# A minibinder on the strands and helix of a Solanum protein

The starting design was a 67-residue minibinder that laid its first strand and its C-terminal helix against an endonuclease/exonuclease/phosphatase domain-containing protein from Solanum. All the structures and outcomes described here were computed, and none has been checked by experiment.

Target: MNIIIWNCRGCNGEDFRRSFRALLDWYKPLLVAFVETKMQDHQTILDDFTFNNMIQVPVNGNFGCLAALWDDSILELDEIATTRQEIHAMVKVLTTNNSWLFSCIYASTYRESHKILWDNLKTIKDNFDGSWLLVVISTKFSTLQRKKVGDPLIRIVHKSSGT

Starting design: MLIEVFDWLPGEGEPSLRIILDLEGRTIYVRVEEDGIIREYIIELDPDLSENEIQVVFNHIIIFFLN

Folding the sequences together gives this model.
């Protein structure tokens, strides 16, 4: 099962296209997720690479944008929810009928937004007992969290030192 | 700090997987848990890698451990 997650921090330039094309050629992924694209519309990515379907969340001020791209002859994605920071979809692999939940999240810097996000993910986990692929991008993890994390699904800590 | 987290949380019978990319620290952490046994790996990235090359390496590691 080949899945590519790419934080492009602005998807532009020939170096990005070359590197990403090489990954596509090597792995032929089922699903690709882009994060922090800084794009309003991801159609140019879809057109430049051989995907034919997408779920997207455009850039909105301080939020990183998200896109999930796939080939609908291989995967079926049923969008469950999108927010300004989240994509949630059920994935079905058409050749195997395997299904799993996909979540791609750009985590906010605000504590209240983290609690709402955590509560939403807990609700999903409590109502879904299948396989779950969870991708989280955060700009505010602490170094201690990275080394000490046993099992927080999402733990985003705003550090104000140096600010 | 830019952190990218990839979690595979299987429904049953499969190992769970967490892969964390620390872009500023140029480090990838891998945690595999199977039947209560935890294996952890730390992968230090070459300081000369570009951001695109880091994303390539991160995806190589994801695909290696996921399969």
């Amino acid at each position: 099962m080949n899945i590519i997650i790419w934080n492009c921090r602005g998807c532009n330039g020939e170096d990005f296209r070359r590197s990403f094309r090489a990954l596509l050629d090597w792995y032929k992924p089922l699903l690709v997720a882009f994060v922090e694209t800084k794009m309003q519309d991801h159609q140019t990515i879809l057109d430049d690479f051989t995907f034919n379907n997408m779920i997207q969340v455009p850039v909105n001020g301080n939020f990183g944008c998200l896109a999930a791209l796939w080939d609908d002859s291989i995967l079926e994605l049923d969008e469950i929810a999108t927010t300004r920071q989240e994509i949630h979809a059920m994935v079905k692999v058409l050749t195997t009928n395997n299904s799993w939940l996909f979540s791609c999240i750009y985590a906010s810097t605000y504590r209240e937004s983290h609690k709402i996000l955590w509560d939403n993910l807990k609700t999903i986990k409590d109502n879904f007992d299948g396989s779950w692929l969870l991708v989280v991008i955060s700009t505010k993890f602490s170094t201690l969290q990275r080394k000490k994390v046993g099992d927080p699904l999402i733990r985003i800590v705003h550090k104000s030192s140096g600010t | 700090m830019l952190i990218e987290v990839f979690d595979w949380l299987p429904g049953e019978g499969e190992p769970s997987l967490r892969i964390i990319l620390d872009l500023e620290g140029r480090t990838i952490y891998v945690r595999v848990e199977e039947d209560g046994i935890i294996r952890e790996y730390i992968i230090e990235l070459d300081p000369d890698l570009s951001e695109n090359e880091i994303q390539v390496v991160f995806n190589h590691i994801i695909i290696f451990f996921l399969n």

The binder's first strand paired with a target strand, with binder I3, V5, D7 and L9 making backbone hydrogen bonds to target S138, V136, L134 and W132. The binder's helix lay along the target's N-terminal strand and against L23 and Y27 of a target helix.

Each mutant was made from the current lead, initially this design, and compared with it. Substitutions always refer to the binder.

## The middle of the binder's helix

The first substitution was N59L. Binder N59 packed against target I4 and L23 and hydrogen-bonded to the backbone of target I5. The mutant ranked far lower, and no reliable binding pose emerged. Leucine is close to asparagine in size but has no amide, so it probably left a target backbone group without a partner.

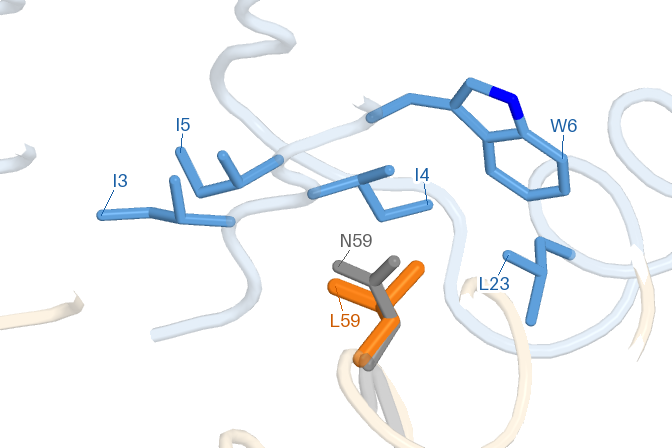
N59L laid onto the earlier pose near target I4, I5 and L23, with the old side chain gray, the new one orange and target residues blue. Dashes in these pictures mark polar contacts in a single prediction; a bond that most other predictions lack is treated as absent in the text.

N59I put a different side chain in place of the same packing, hydrogen-bonding asparagine. It was predicted to bind worse. In a shifted pose, isoleucine packed on target I4, W6 and L23, but the bond to I5 was gone, as was binder N67's bond to target M1. Both replacements suggested that hydrophobic contact here could not make up for the amide, and N59 stayed.

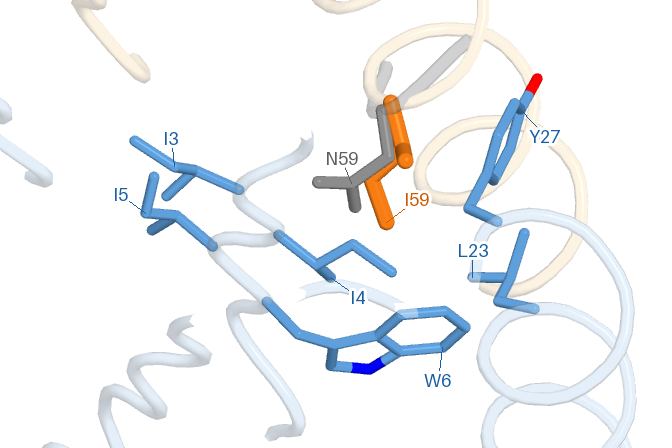
N59I beside target I4, I5, W6 and L23.

## The binder's sheet, N-terminus and late helix

R31K changed an arginine on the binder's third strand that had no lasting contact with the target. Predicted affinity was essentially unchanged. The pose moved, but lysine found no steady partner either, as might be expected of a charge-preserving swap outside the interface.

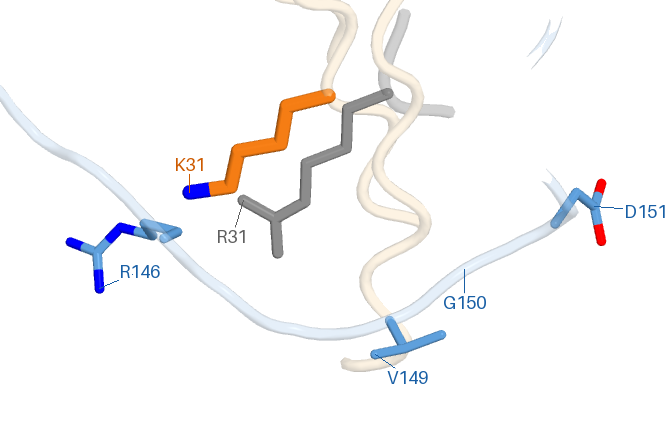
R31K with target R146, V149, G150 and D151.

The next mutant combined M1L and I63Y. Binder M1 made a backbone hydrogen bond with target K140, while binder I63 packed on target N2 and Y27. The pair was predicted to be harmless, and the lead remained. In a shifted pose, leucine only grazed target S138 and T139, and tyrosine kept isoleucine's two partners. The larger ring apparently fitted without adding much.

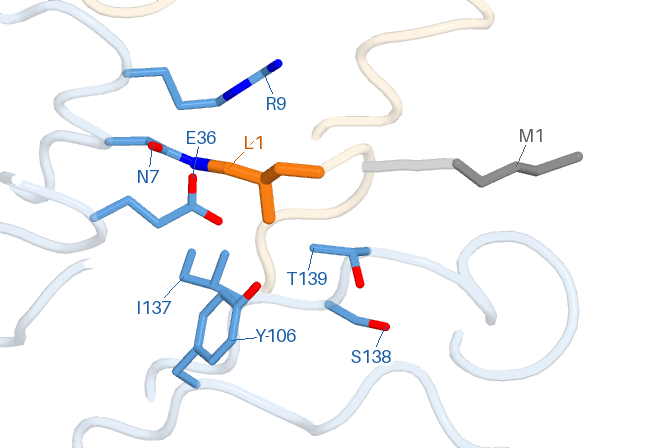
M1L near target I137, S138 and T139, with the old binder laid onto the new pose.

L2Q and I63N were then made together. Binder L2 rested on target T139, and binder I63 still lay against target N2 and Y27. Predicted affinity increased, and this mutant became the current lead, carrying both substitutions forward.

Binder Q2 hydrogen-bonded to target R9 and E36. Binder N63 kept the old packing and added a hydrogen bond to the backbone of target I3, much as N59, one helical turn away, did with target I5. An amide suits an exposed strand edge because it can both donate and accept hydrogen bonds. This mutant alone could not show which substitution mattered.

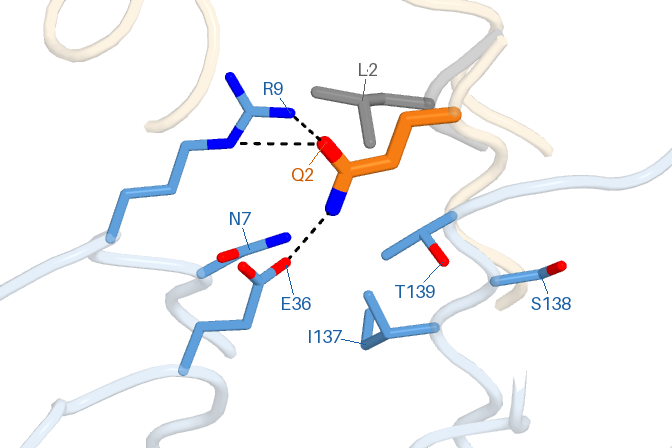
L2Q among target N7, R9, E36 and T139.

I3K and H60F altered the binder's strand and helix at once. Binder I3 paired with the backbone of target S138 and packed on target F141, while binder H60 packed on and hydrogen-bonded to target Y27. The mutant was predicted to bind much worse, and the complex could not be placed with confidence. Lysine put a charge at a hydrophobic contact and phenylalanine removed a hydrogen-bonding group, so either or both may have been responsible.

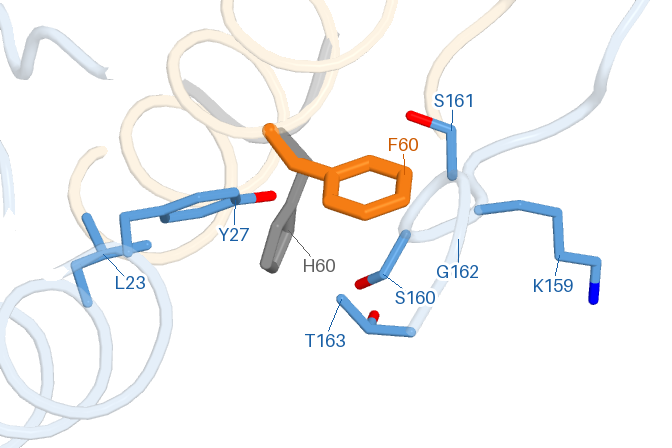
H60F laid onto the earlier pose, with target L23 and Y27.

## The margins of the interface

I42E replaced a residue on the binder's fourth strand that only brushed target L153, I154 and I156. It ranked level with the current lead. Glutamate made a glancing contact with target H158, and binder M1 lost its packing on target F141. The isoleucine had probably contributed little.

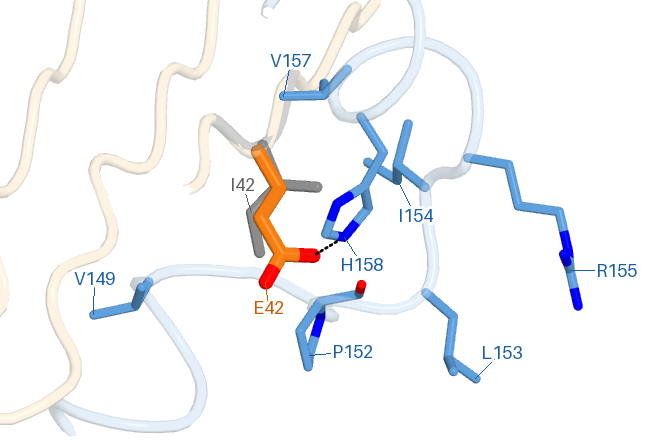
I42E near target L153, I154 and H158.

I42E was tried again alongside F64Y, replacing both that lightly touching isoleucine and a helix residue with no steady target partner. Predicted affinity stayed about where it was. Neither new side chain settled against the target, so the extra hydroxyl seemed to matter little. Neither substitution was kept.

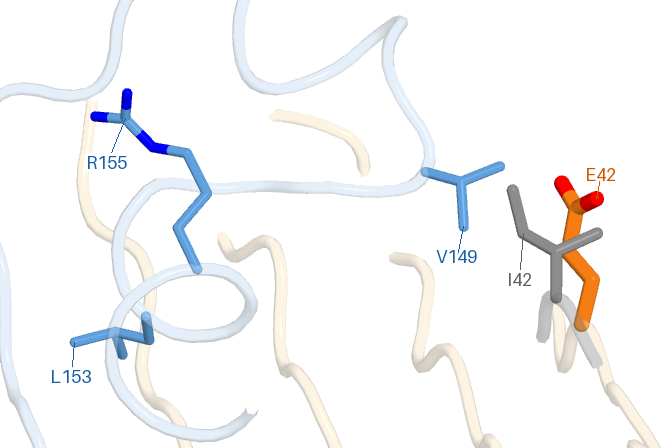
I42E in the double mutant, with target V149, L153 and R155.

Another mutant paired R31Y with L66Y. Binder R31 had no regular target contact, whereas binder L66, late in the helix, packed on target M1 and I3. Predicted affinity fell steeply, leaving no dependable pose. Tyrosine may have been too bulky for the leucine's site, though an effect of R31Y on the binder's own sheet could not be excluded.

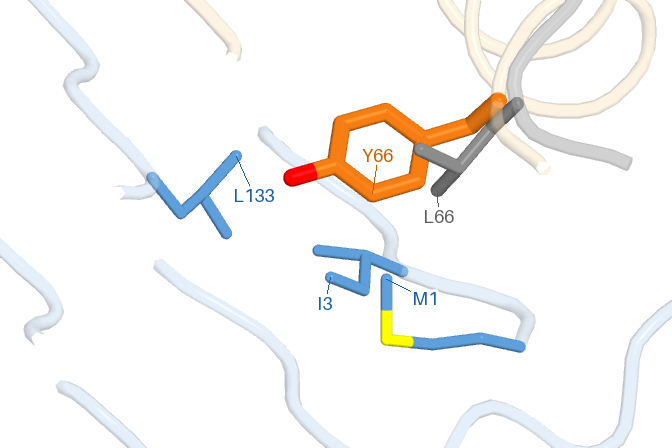
L66Y laid onto the earlier pose beside target M1, I3 and L133.

## The two ends of the binder

Q2L restored the original leucine in place of the glutamine that bonded to target R9 and E36. The reversal was predicted to be harmless. Leucine made only faint contacts, and the salt bridge between binder E51 and target R9 disappeared. Since this mutant still carried N63, the earlier gain most likely came from I63N. The current lead kept Q2.

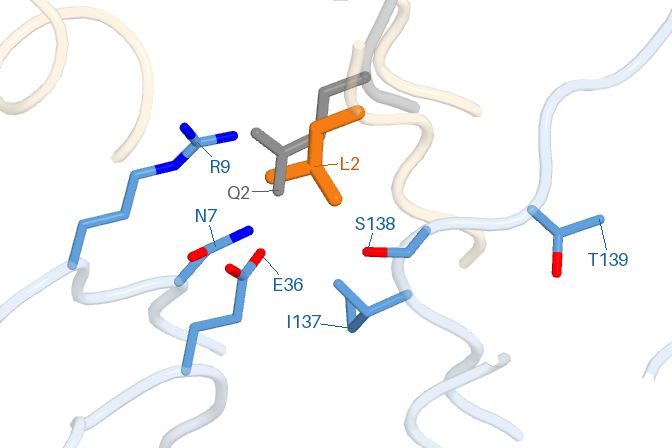
Q2L beside target N7, R9, E36, I137 and S138.

M1R came with E44D. Binder M1 bonded to the backbone of target K140 and packed on target F141, while binder E44, on the fourth strand, had no steady partner. The mutant ranked about the same. Arginine skimmed target S138, T139 and K140, aspartate skimmed target I156, and binder I62 gained packing on target I5. As with M1L, the methionine appeared dispensable.

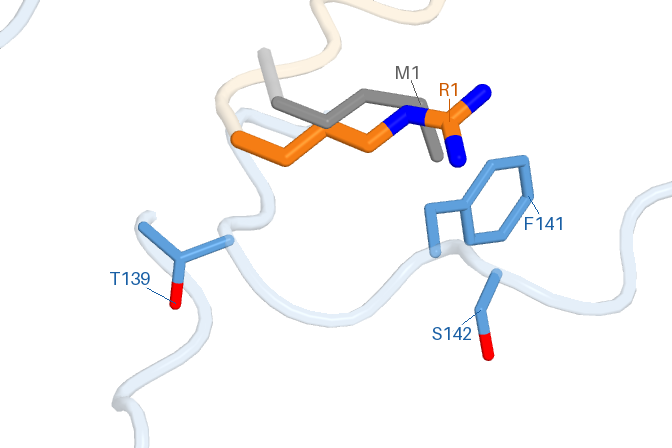
M1R with target T139, F141 and S142.

G11T and N67R followed. Binder G11, in the loop after the first strand, used its backbone to bond to target S131, and the terminal N67 hydrogen-bonded to target N2 and the backbone of target M1. Predicted affinity decreased.

In the shifted pose, threonine had no steady contact and arginine barely reached target K125. Binder W8 and L66 also came away from target M1. Losing the terminal amide may have loosened the helix end, or threonine may have restricted a loop that needed glycine's flexibility.

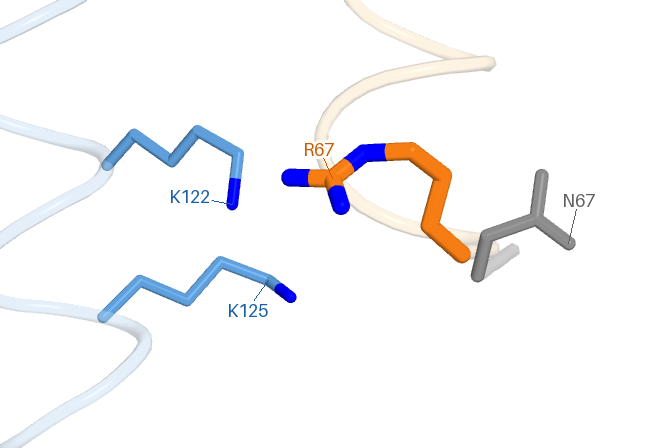
N67R near target K122 and K125, with the old binder laid onto the new pose.

## The helix at target Y27 and the outlying loops

H60N exchanged the histidine that packed against and bonded to target Y27. Predicted binding hardly changed, and H60 was retained. Asparagine preserved the hydrogen bond without the packing, while binder M1 and I3 lost contact with target F141. The polar interaction seemed to matter more here than the ring.

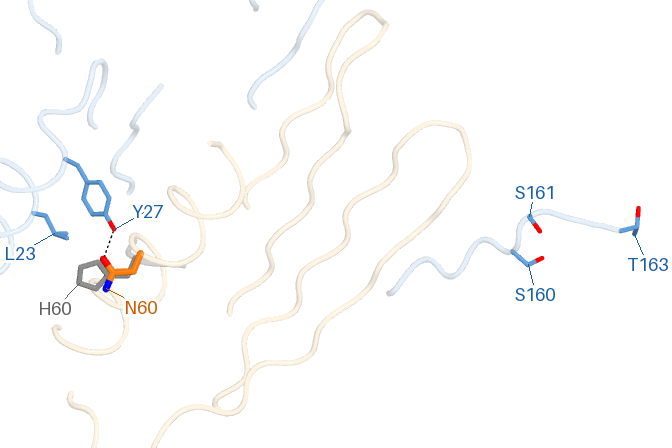
H60N beside target L23 and Y27.

D46Q altered a binder loop residue with no persistent target contact. It ranked alongside the current lead. Glutamine also stayed clear of the target, so the charge here probably had little bearing on the interface, although binder M1 again lost its packing on target F141.

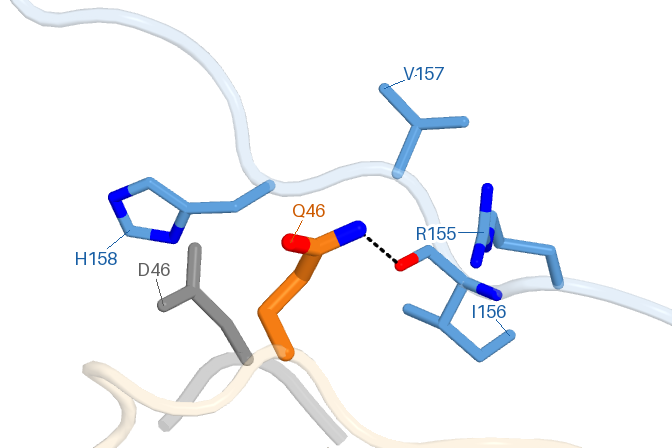
D46Q with target R155, I156, V157 and H158.

D22T and L45R were tested together. Binder D22, on the second strand, formed a salt bridge with target R146, and binder L45 sat in a loop without steady target contact. The pair was predicted to be very harmful, and no trustworthy pose was found. Threonine could not supply the bridge's negative charge, but arginine at position 45 might also have disturbed the binder's fold.

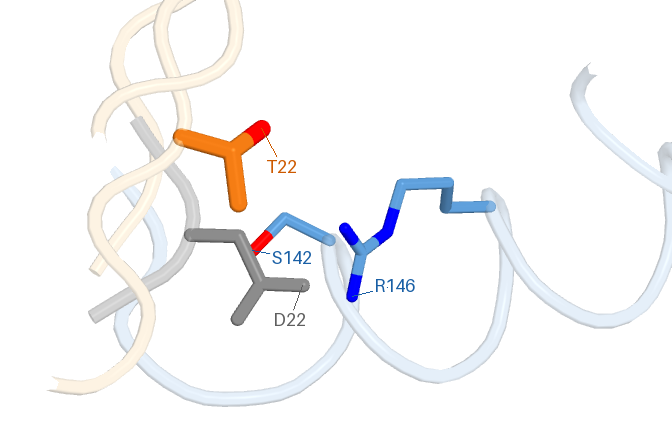
D22T near target S142 and R146.

## The paired strand and its loop

D7R reversed the charge of a first-strand residue whose backbone bonded to target L134. The mutant was predicted to bind better and became the current lead.

The arginine itself only brushed target W132 and L133, but the strand pairing slid by one residue. Binder Q2 replaced I3 as the backbone partner of target S138, giving up its bond to target R9, and binder E4 now paired with target V136. Binder F6 and W8 paired with target L134 and W132, with F6 packing on target W118, L134 and V136, and W8 on target K125, W132 and L134. The gain probably came from this new alignment, though the contacts did not explain why arginine favored it.

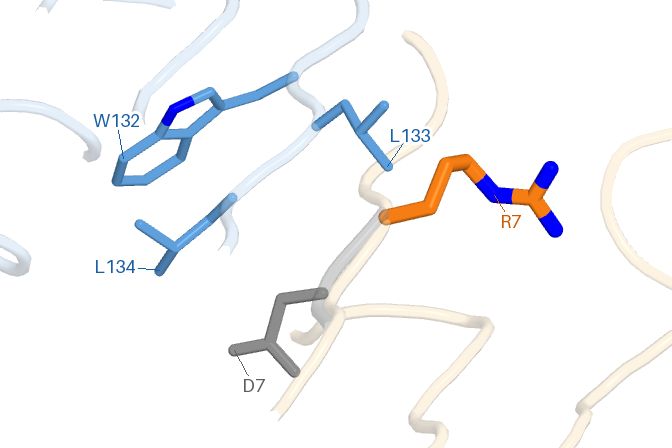
D7R beside target W132, L133 and L134.

E12K reversed the charge of a binder loop residue whose backbone bonded to target K125. Predicted affinity was much the same, and the substitution was not adopted. Lysine kept that bond, which needed no particular side chain, and binder E24 gained a salt bridge to target R9.

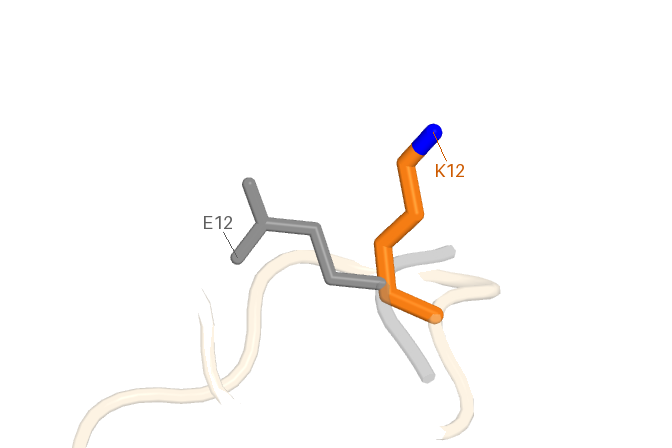
E12K, with no target residue close enough to be drawn.

## The whole interface

The best design carried L2Q, I63N and D7R. It ranked far higher than the starting design, and its interface was modelled with confidence.

Final design: MQIEVFRWLPGEGEPSLRIILDLEGRTIYVRVEEDGIIREYIIELDPDLSENEIQVVFNHIINFFLN

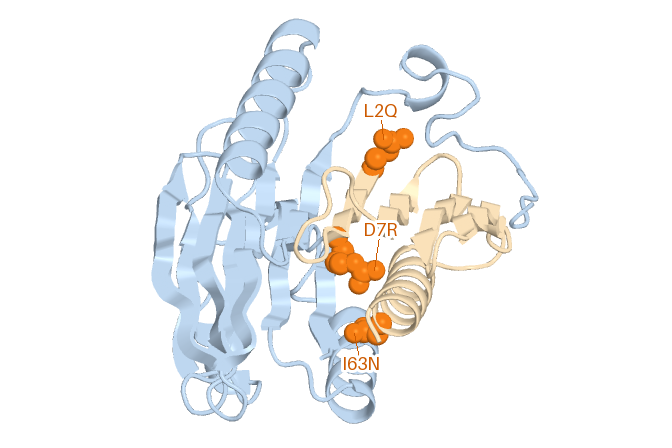
The final complex, with the target pale blue, the binder pale orange and the side chains that differ from the start as orange spheres.

The predictions favored a binder that satisfied the backbones of two target strands. On the binder's helix, that meant asparagines at 59 and 63 bonding to target I5 and I3, with N67 holding target M1 and N2. Hydrophobic packing surrounded them, from binder V56 on target W6 and L23 and from binder I62 and L66 on target I3. Position 60 appeared to need a hydrogen-bonding side chain for target Y27.

On the binder's first strand, the predictions favored arginine at 7, with positions 2, 4, 6 and 8 pairing along target S138 to W132. Aromatic side chains at 6 and 8 covered the hydrophobic surface around target W118, W132 and L134, although neither was varied. Binder positions 1, 2, 12, 42, 44, 46 and 64 tolerated the changes tried.

The clearest thing to avoid was leucine or isoleucine at binder position 59. The predictions also disfavored the pairs I3K with H60F, R31Y with L66Y, D22T with L45R and, less severely, G11T with N67R, without showing which member of each was responsible.